The target is the small ribosomal subunit protein bS20 from an unclassified gammaproteobacterium; the sequence shown may be one domain of it. Its binding site is a mostly helical surface, rich in arginine and lysine, with nonpolar side chains among the charges and a short loop alongside.

Target sequence: MANTKQAEKRNRQNEKNRQNNKWQISRMRTAIKNVRLQIAAKDYAESMNAFKIATSFIDRLESKGKIHCNTAARLKSRLNAAIKALLPVADAS

Starting nanobody: DVQLQESGGGLVQAGGSLRLSCAASGSISEMLLVGWWRQAPGKEREFVARILLAEDTDLADSVKGRFTISIDSAENTLALQMNRLKPEDTAVYYCFARYDDDYWGQGTQVTVSS

Predicted structure:
């Protein structure tokens, strides 16, 4: 009984943390989805803009320890490579 | 909130194969990260394989080329296909999910006899 008030505070904080985690994951997922949408539209400039936004969310989750640094780097590298593939090979023509 | 249940463990001879499955109570495709860790007797739990955002796959160096991790969206299960098993793969294998919190399964024993 002595720490019931502290237990209730920890429960509220834990729930706020879970909701914040869910929110951050949802925001990152939406940002990455937008990168893929712009790639599908073949829009290099908008893909790069979307990629910068997605990178900020990925880096935030990495800094919070939710994504391992190697995993975050690989995800960003793969997205960047997909965007660069939009650049016209026809520049050589 | 998320409940994880592993299945498919057992005893197998070296060179054999096993397929582990993990059923989840929440939507696996919406989770940040799902994966497999393992713990051999007397050792620390170690990373085996994971999928980030239902698409970005990573495997431990010791299992690359032998293990494959996948999500079955229709069944809402995470799978680990383990081929060319070695005695050093003997461990309890744990399903893991990261979403609003971190969740672990109870584990399933894999024993590889030489």
């Amino acid at each position: 009984m002595a720490n019931t008030k502290q237990a209730e505070k920890r429960n509220r904080q834990n729930e706020k943390n879970r909701q914040n985690n869910k929110w951050q994951i949802s925001r990152m997922r939406t940002a990455i989805k937008n990168v893929r949408l712009q790639i599908a539209a073949k829009d290099y400039a908008e893909s790069m803009n979307a990629f910068k936004i997605a990178t900020s969310f990925i880096d935030r989750l990495e800094s919070k320890g939710k994504i391992h640094c190697n995993t975050a780097a690989r995800l960003k590298s793969r997205l960047n490579a997909a965007i660069k593939a939009l650049l016209p090979v026809a520049d050589a023509s | 909130d998320v409940q994880l249940q592993e299945s498919g463990g057992g005893l197998v001879q070296a060179g054999g194969s096993l397929r582990l499955s993990c059923a989840a109570s929440g939507s696996i495709s919406e989770m940040l990260l799902v994966g497999w860790w393992r713990q051999a007797p007397g050792k620390e739990r170690e990373f085996v394989a994971r999928i980030l955002l239902a698409e970005d796959t990573d495997l431990a160096d010791s299992v690359k080329g032998r293990f494959t991790i996948s999500i079955d969206s229709a069944e809402n299960t995470l799978a680990l296909q383990m081929n060319r098993l070695k005695p050093e793969d003997t461990a309890v294998y744990y399903c893991f999910a990261r979403y609003d919190d971190d969740y672990w399964g109870q584990g399933t024993q894999v024993t590889v006899s030489s």

Residues are numbered sequentially along each chain, not by an antibody scheme. All structures here are modeled, and every statement about binding is a prediction from a computed interface score, not a measurement.

The nanobody starts with all three binding loops engaged. CDR1 lies against target Ile25, Arg29, Lys66 and Ile67; CDR2 reaches Met28, Arg36, Thr71, Arg74 and Arg78; and CDR3 meets Arg18, Asn21, Lys22, Gly65 and Lys66. Each step mutates the running best, initially this design, and is compared with it. Mutated residues always belong to the binder.

## Step 1: Arg50 to His, Thr57 to Asn

Both mutations lie in CDR2, where Arg50 hydrogen-bonds to target Thr71 and Thr57 grazes target Arg74. The pair is expected to enhance affinity and is carried forward. His50 packs against Thr71, while Asn57 brushes Arg74 and Arg78. Removing a positive charge near these arginines may help, but neither mutation can be credited separately.

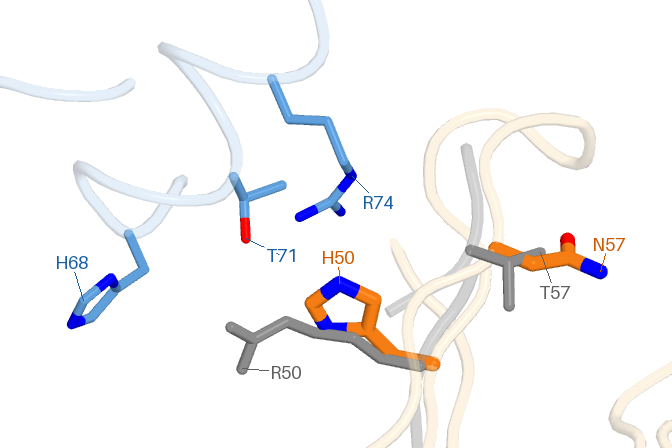
Arg50 to His and Thr57 to Asn near target His68, Thr71 and Arg74, with old side chains gray, new ones orange and target residues blue. Throughout, dashed lines are the polar contacts of just the one model drawn; only those that persist from model to model count as bonds in the text.

## Step 2: Asp100 to Leu

Asp100, in CDR3, rests against target Arg18 and Lys22 and makes a backbone hydrogen bond to Asn21. The variant ranks higher and becomes the running best.

Leu100 packs against Arg18, Asn21 and Lys22, and the backbone bond moves to Lys66. Arginine and lysine have long hydrocarbon stems, which leucine probably covers better than an aspartate that formed no salt bridge here. Other contacts shift too: binder Asp56 trades target Arg74 for Arg36, Leu53 gains Arg29, and Asn57 gains a backbone bond to Arg78, while Met31 loses its bond to Arg29 and Leu52 leaves Ile67.

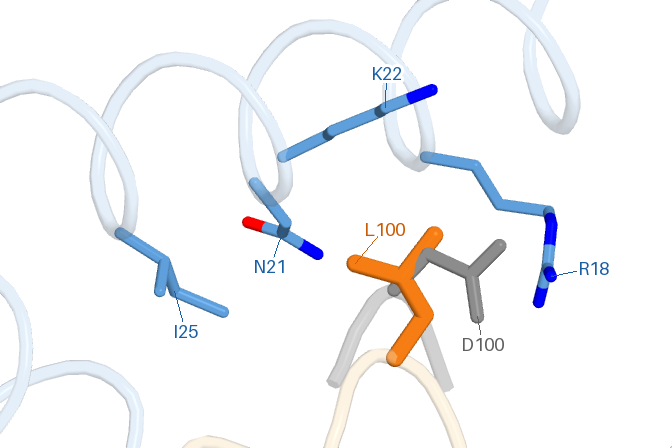
Asp100 to Leu beside target Arg18, Asn21, Lys22 and Ile25.

## Step 3: Asp58 to Arg, Tyr99 to Met

Asp58 in CDR2 packs against target Arg74 and forms a salt bridge with it; Tyr99 in CDR3 now lies on target Ile25. The double mutant is far inferior by the score, and no reliable complex is modeled. Arg58 would face a like charge and Met99 lacks the aromatic ring, so either could be responsible.

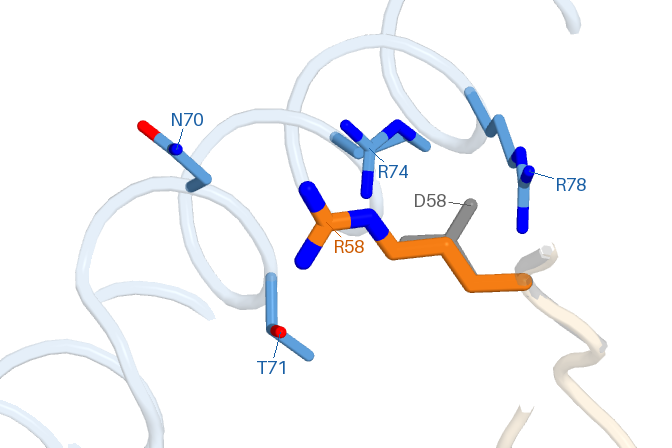
Asp58 to Arg, laid onto the earlier design's pose, with target Asn70, Thr71, Arg74 and Arg78.

## Step 4: Leu32 to Ile, Leu100 to Ile

Leu32 in CDR1 contacts target Ile25, Lys66 and Ile67, while Leu100 covers Arg18, Asn21 and Lys22. Together the mutations are expected to reduce affinity sharply, and the binder's placement becomes uncertain. Isoleucine is as large as leucine but branches closer to the backbone, which suggests that shape matters in at least one position.

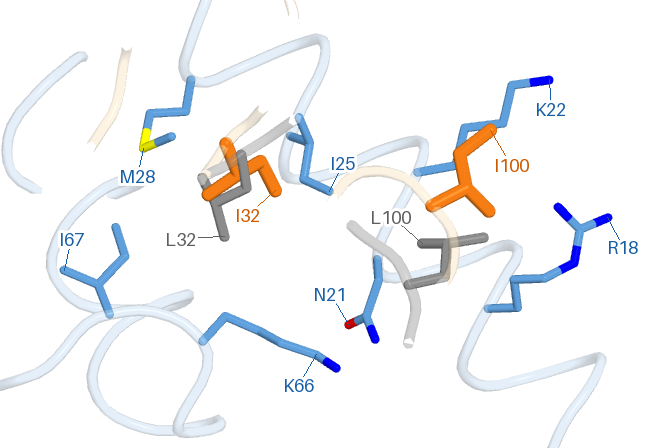
Leu32 to Ile and Leu100 to Ile among target Arg18, Asn21, Lys22, Ile25, Met28, Lys66 and Ile67.

## Step 5: Leu100 to Phe

Leu100 alone changes, at its contact with target Arg18, Asn21 and Lys22. This design ranks much lower. Phe100 touches only Arg18, and the backbone bond to Lys66 is gone. The rigid ring probably cannot settle where leucine does, so hydrophobicity alone seems insufficient.

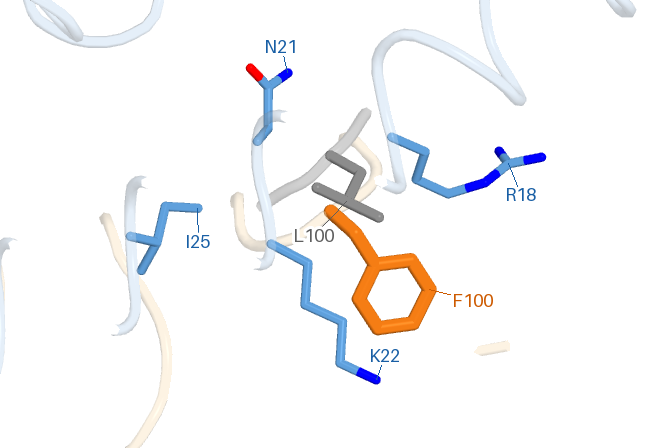
Leu100 to Phe with target Arg18, Asn21, Lys22 and Ile25.

## Step 6: Leu52 to Ser

Leu52 in CDR2 makes a nonpolar contact with target Leu75. A large reduction in affinity is expected, and the model finds no dependable binding arrangement. Small, polar serine would presumably leave Leu75 uncovered.

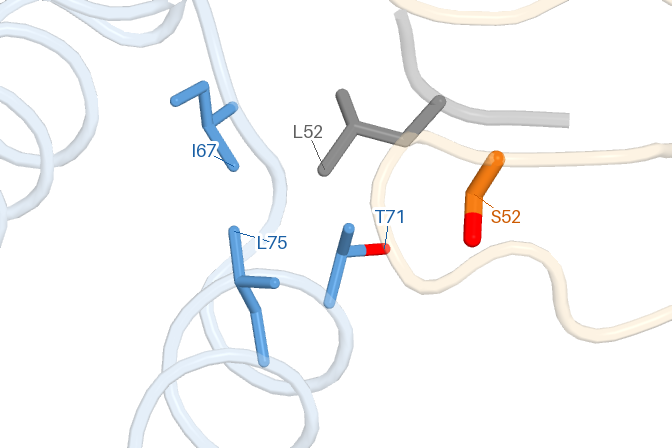
Leu52 to Ser near target Ile67, Thr71 and Leu75.

## Step 7: Tyr99 to Leu

The mutation replaces the CDR3 tyrosine that sits against target Ile25. By the score, the result is far inferior, with no trustworthy pose. Since leucine is also suited to nonpolar contact, tyrosine's reach or flat ring may be what matters.

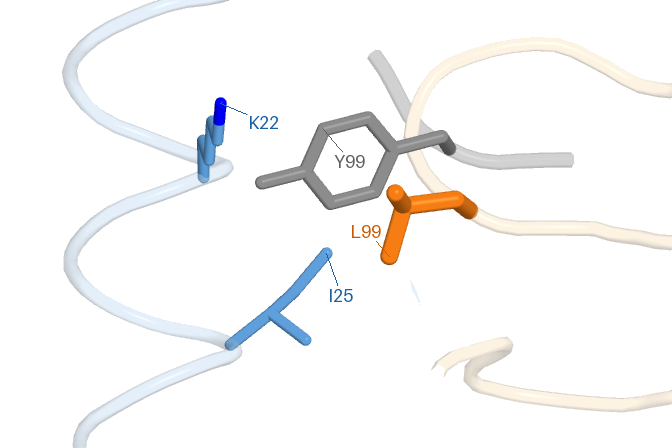
Tyr99 to Leu beside target Lys22 and Ile25.

## Step 8: Leu52 to Tyr, Leu100 to Ile

Leu52 contacts target Leu75, and Leu100 contacts Arg18, Asn21 and Lys22. Changing both gives a design that ranks far lower and cannot be placed with confidence. Tyrosine may crowd the space near Leu75, but Ile100 also appeared in step 4, and the two effects cannot be separated.

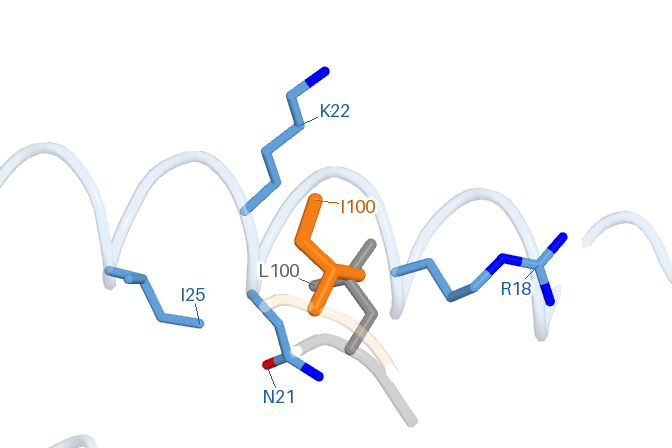
Leu100 to Ile with target Arg18, Asn21, Lys22 and Ile25.

## Step 9: Tyr99 to Asn, Leu100 to Gly

These CDR3 neighbors together cover target Arg18, Asn21, Lys22 and Ile25. The combination is expected to reduce affinity greatly, and no convincing complex emerges. Both replacements remove packing surface, and glycine may also loosen the loop.

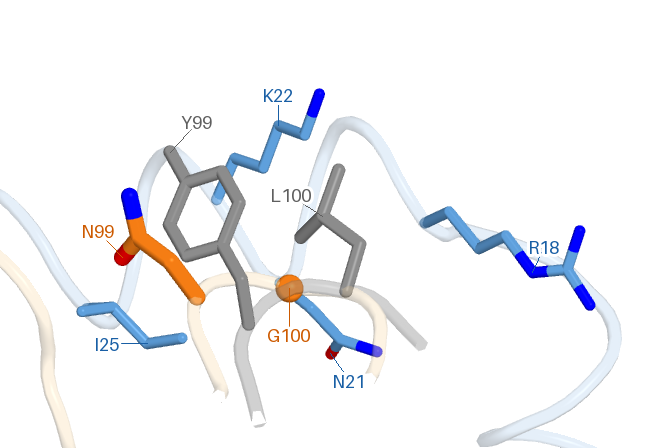
Tyr99 to Asn and Leu100 to Gly near target Arg18, Asn21, Lys22 and Ile25.

## Step 10: Glu30 to Asp, Leu100 to Tyr

Glu30 in CDR1 makes a backbone hydrogen bond to target Arg29, while Leu100 sits against Arg18, Asn21 and Lys22. The variant is greatly inferior by the score, and its pose is unresolved. An ill-fitting ring at position 100 would agree with step 5, though Asp30 may contribute.

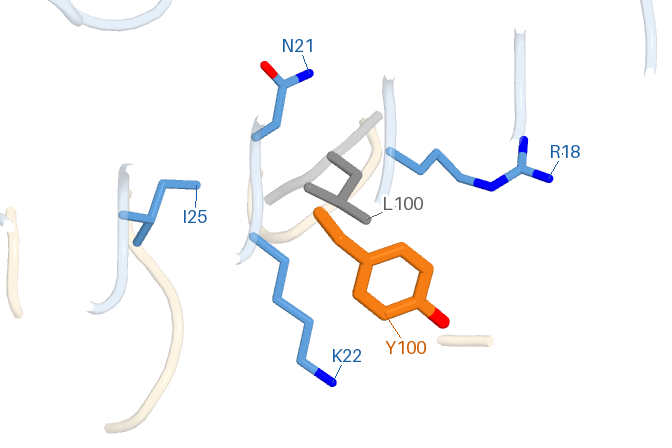
Leu100 to Tyr beside target Arg18, Asn21, Lys22 and Ile25.

## Step 11: Leu52 to Pro

Proline replaces the leucine facing target Leu75. The design ranks much lower, without a credible docked position. Like serine, proline lacks leucine's reach, and it may also distort the CDR2 backbone.

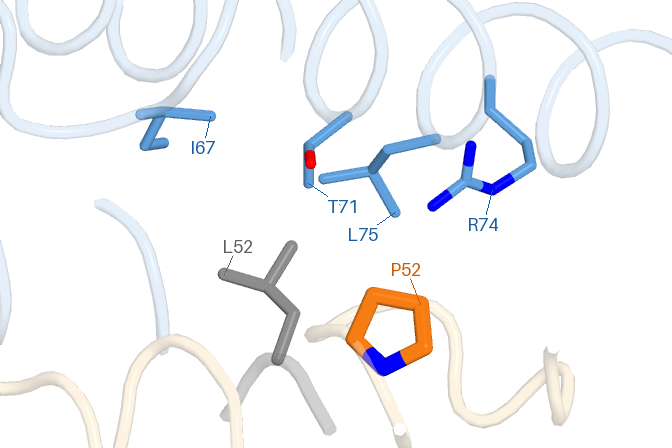
Leu52 to Pro among target Ile67, Thr71, Arg74 and Leu75.

## Step 12: Asp58 to Gln

Asp58 meets target Arg74 through both packing and charge. The mutation is expected to reduce affinity substantially. Gln58 still lies against Arg74, but the salt bridge disappears, as does the one between binder Asp56 and target Arg36. Glutamine appears to give up an interaction without supplying another.

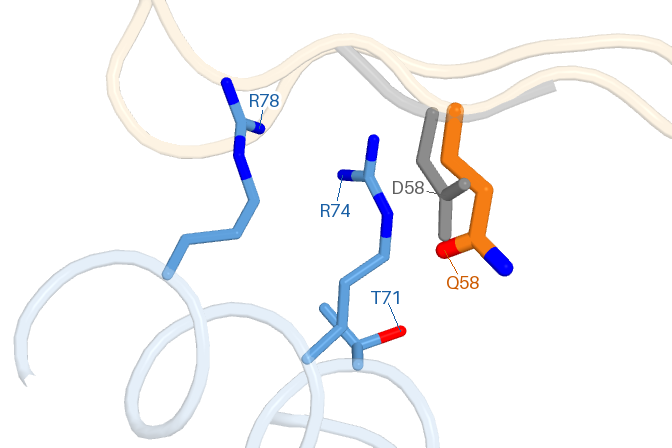
Asp58 to Gln with target Thr71, Arg74 and Arg78.

## Step 13: Asp101 to Phe

Asp101 in CDR3 forms a salt bridge with target Arg18 in the running best. The phenylalanine variant is far inferior by the score. Its ring packs against Arg18, but that contact apparently cannot replace the charge pair.

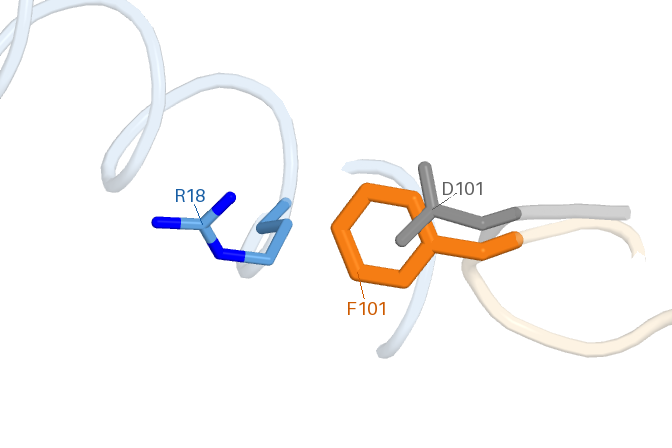
Asp101 to Phe beside target Arg18.

## Step 14: Tyr99 to Gln

A flexible amide takes the place of the ring on target Ile25. This variant ranks far lower, and the modeled binding mode is unreliable. Taken with Leu99, it suggests that neither a polar nor an aliphatic side chain readily substitutes for the ring.

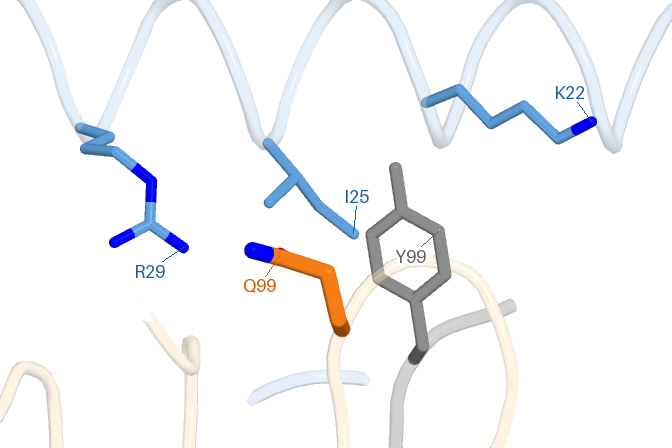
Tyr99 to Gln near target Lys22, Ile25 and Arg29.

## Step 15: Ser29 to Asp

Binder Ser29, in CDR1, now makes only glancing contact with target Arg29. Predicted affinity is essentially unchanged, and the mutation is not kept. Asp29 makes a backbone hydrogen bond to Arg29; elsewhere, binder Leu52 gains target Ile67 and Asp58 pairs with Arg78. These added contacts do not explain the level result, though the new carboxylate notably forms no salt bridge.

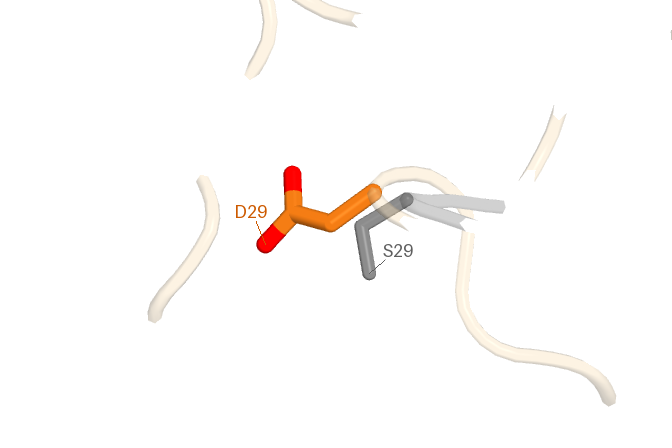
Ser29 to Asp, with no target residue close enough to be drawn.

## Step 16: Asp101 to Ala

The aspartate paired with target Arg18 is trimmed to a methyl group. A steep reduction in affinity is expected. Ala101 makes no persistent contact with the target. Large and small neutral replacements have now fared alike, which points to the salt bridge as the important feature.

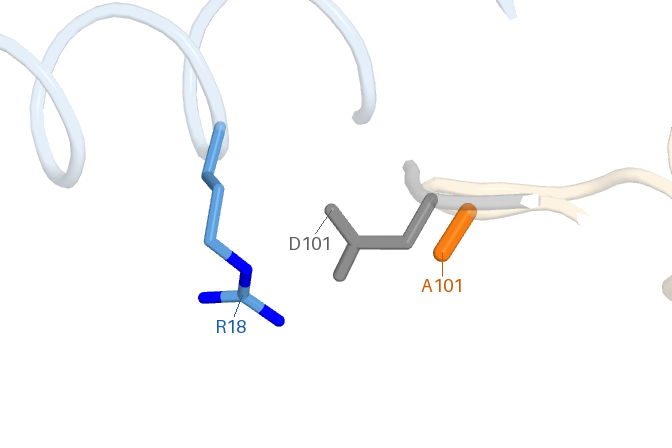
Asp101 to Ala with target Arg18.

## Step 17: Leu100 to Phe, Asp101 to Val

Both original residues meet target Arg18, and Leu100 also touches Asn21 and Lys22. The pair ranks much lower, with no well-defined complex. This fits the earlier single mutations, since it combines a ring at position 100 with loss of the charge at 101.

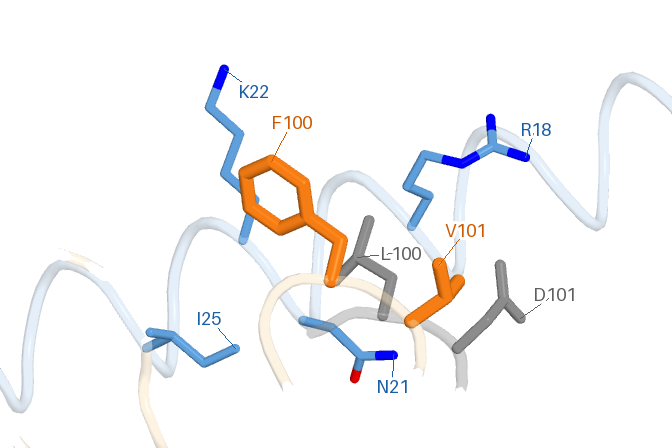
Leu100 to Phe and Asp101 to Val near target Arg18, Asn21, Lys22 and Ile25.

## Step 18: Asp58 to Phe

An aromatic ring replaces the aspartate that packs and pairs with target Arg74. The variant is superior by the score and becomes the running best.

Phe58 lies against Thr71, Arg74, Leu75 and Arg78. Binder His50 gains a hydrogen bond to Thr71 and Leu52 regains Ile67, although framework Lys64 comes close to the like-charged Arg74. Phenylalanine loses the salt bridge just as glutamine did, but probably more than compensates by covering a broad patch of nonpolar surface and arginine side chains.

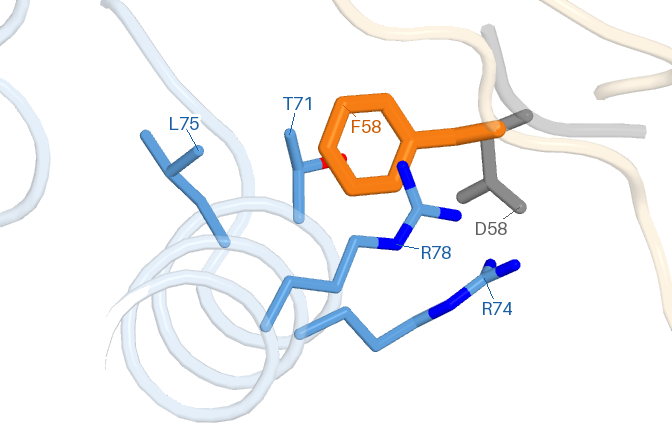
Asp58 to Phe among target Thr71, Arg74, Leu75 and Arg78.

## Step 19: Glu30 to Tyr, Phe58 to Gln

Glu30 bonds through its backbone to target Arg29, and Phe58 spans Thr71, Arg74, Leu75 and Arg78. The two mutations are expected to reduce affinity greatly. Tyr30 keeps the backbone bond, while Gln58 hydrogen-bonds to Thr71 and packs only against Arg74. Binder Asp56 switches from target Arg36 to Arg78, and Glu55 settles against Arg36. Lost ring packing is a likely cause, but Tyr30 is not tested alone.

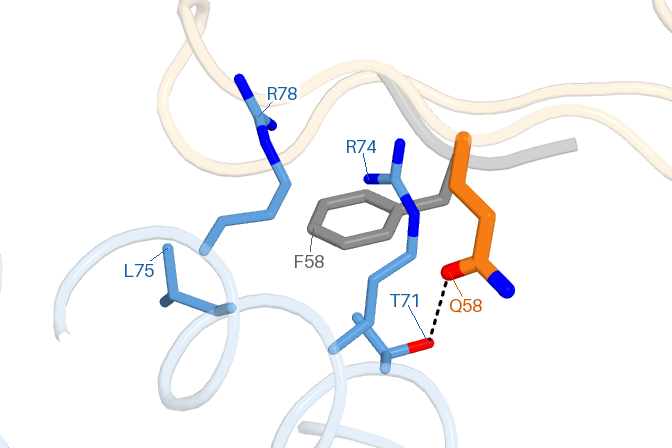
Phe58 to Gln with target Thr71, Arg74, Leu75 and Arg78.

## The resulting design

The best design overall comes from step 18 and carries Arg50 to His, Thr57 to Asn, Asp58 to Phe and Asp100 to Leu. It ranks far higher than the start, and its interface is modeled with confidence.

Final nanobody: DVQLQESGGGLVQAGGSLRLSCAASGSISEMLLVGWWRQAPGKEREFVAHILLAEDNFLADSVKGRFTISIDSAENTLALQMNRLKPEDTAVYYCFARYLDDYWGQGTQVTVSS

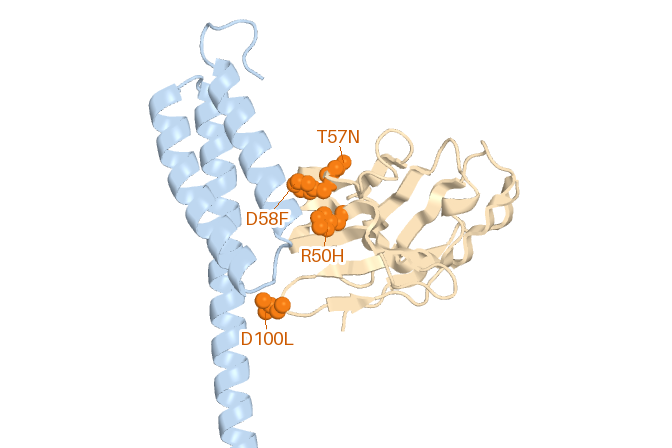
The whole final complex, with the target pale blue, the binder pale orange and side chains that differ from the start as orange spheres.

## What the target wants

Despite the site's positive charge, the predictions favor well-fitted nonpolar packing with selectively placed acids. In CDR3, they favor tyrosine at 99 against target Ile25, leucine at 100 across Arg18, Asn21 and Lys22, and aspartate at 101 paired with Arg18. In CDR2, they favor leucine at 52 against Ile67 and Leu75, and phenylalanine at 58 across Thr71, Arg74, Leu75 and Arg78. His50 and Asn57 are supported only as a pair.

Other modeled contacts are never mutated in isolation: binder Leu32 with target Ile25, Lys66 and Ile67; Leu53 with Met28 and Arg29; Asp56 with Arg36; Glu30 with Arg29; and Arg98 with the backbone of Gly65 and Lys66.

The predictions argue against shortening Leu52, removing the ring at 99, placing a ring at 100, neutralizing Asp101 or putting glutamine at 58. An extra acid at 29 brings no expected gain. On this surface, a binder's aspartate seems worth replacing only where the new side chain packs more broadly against the target.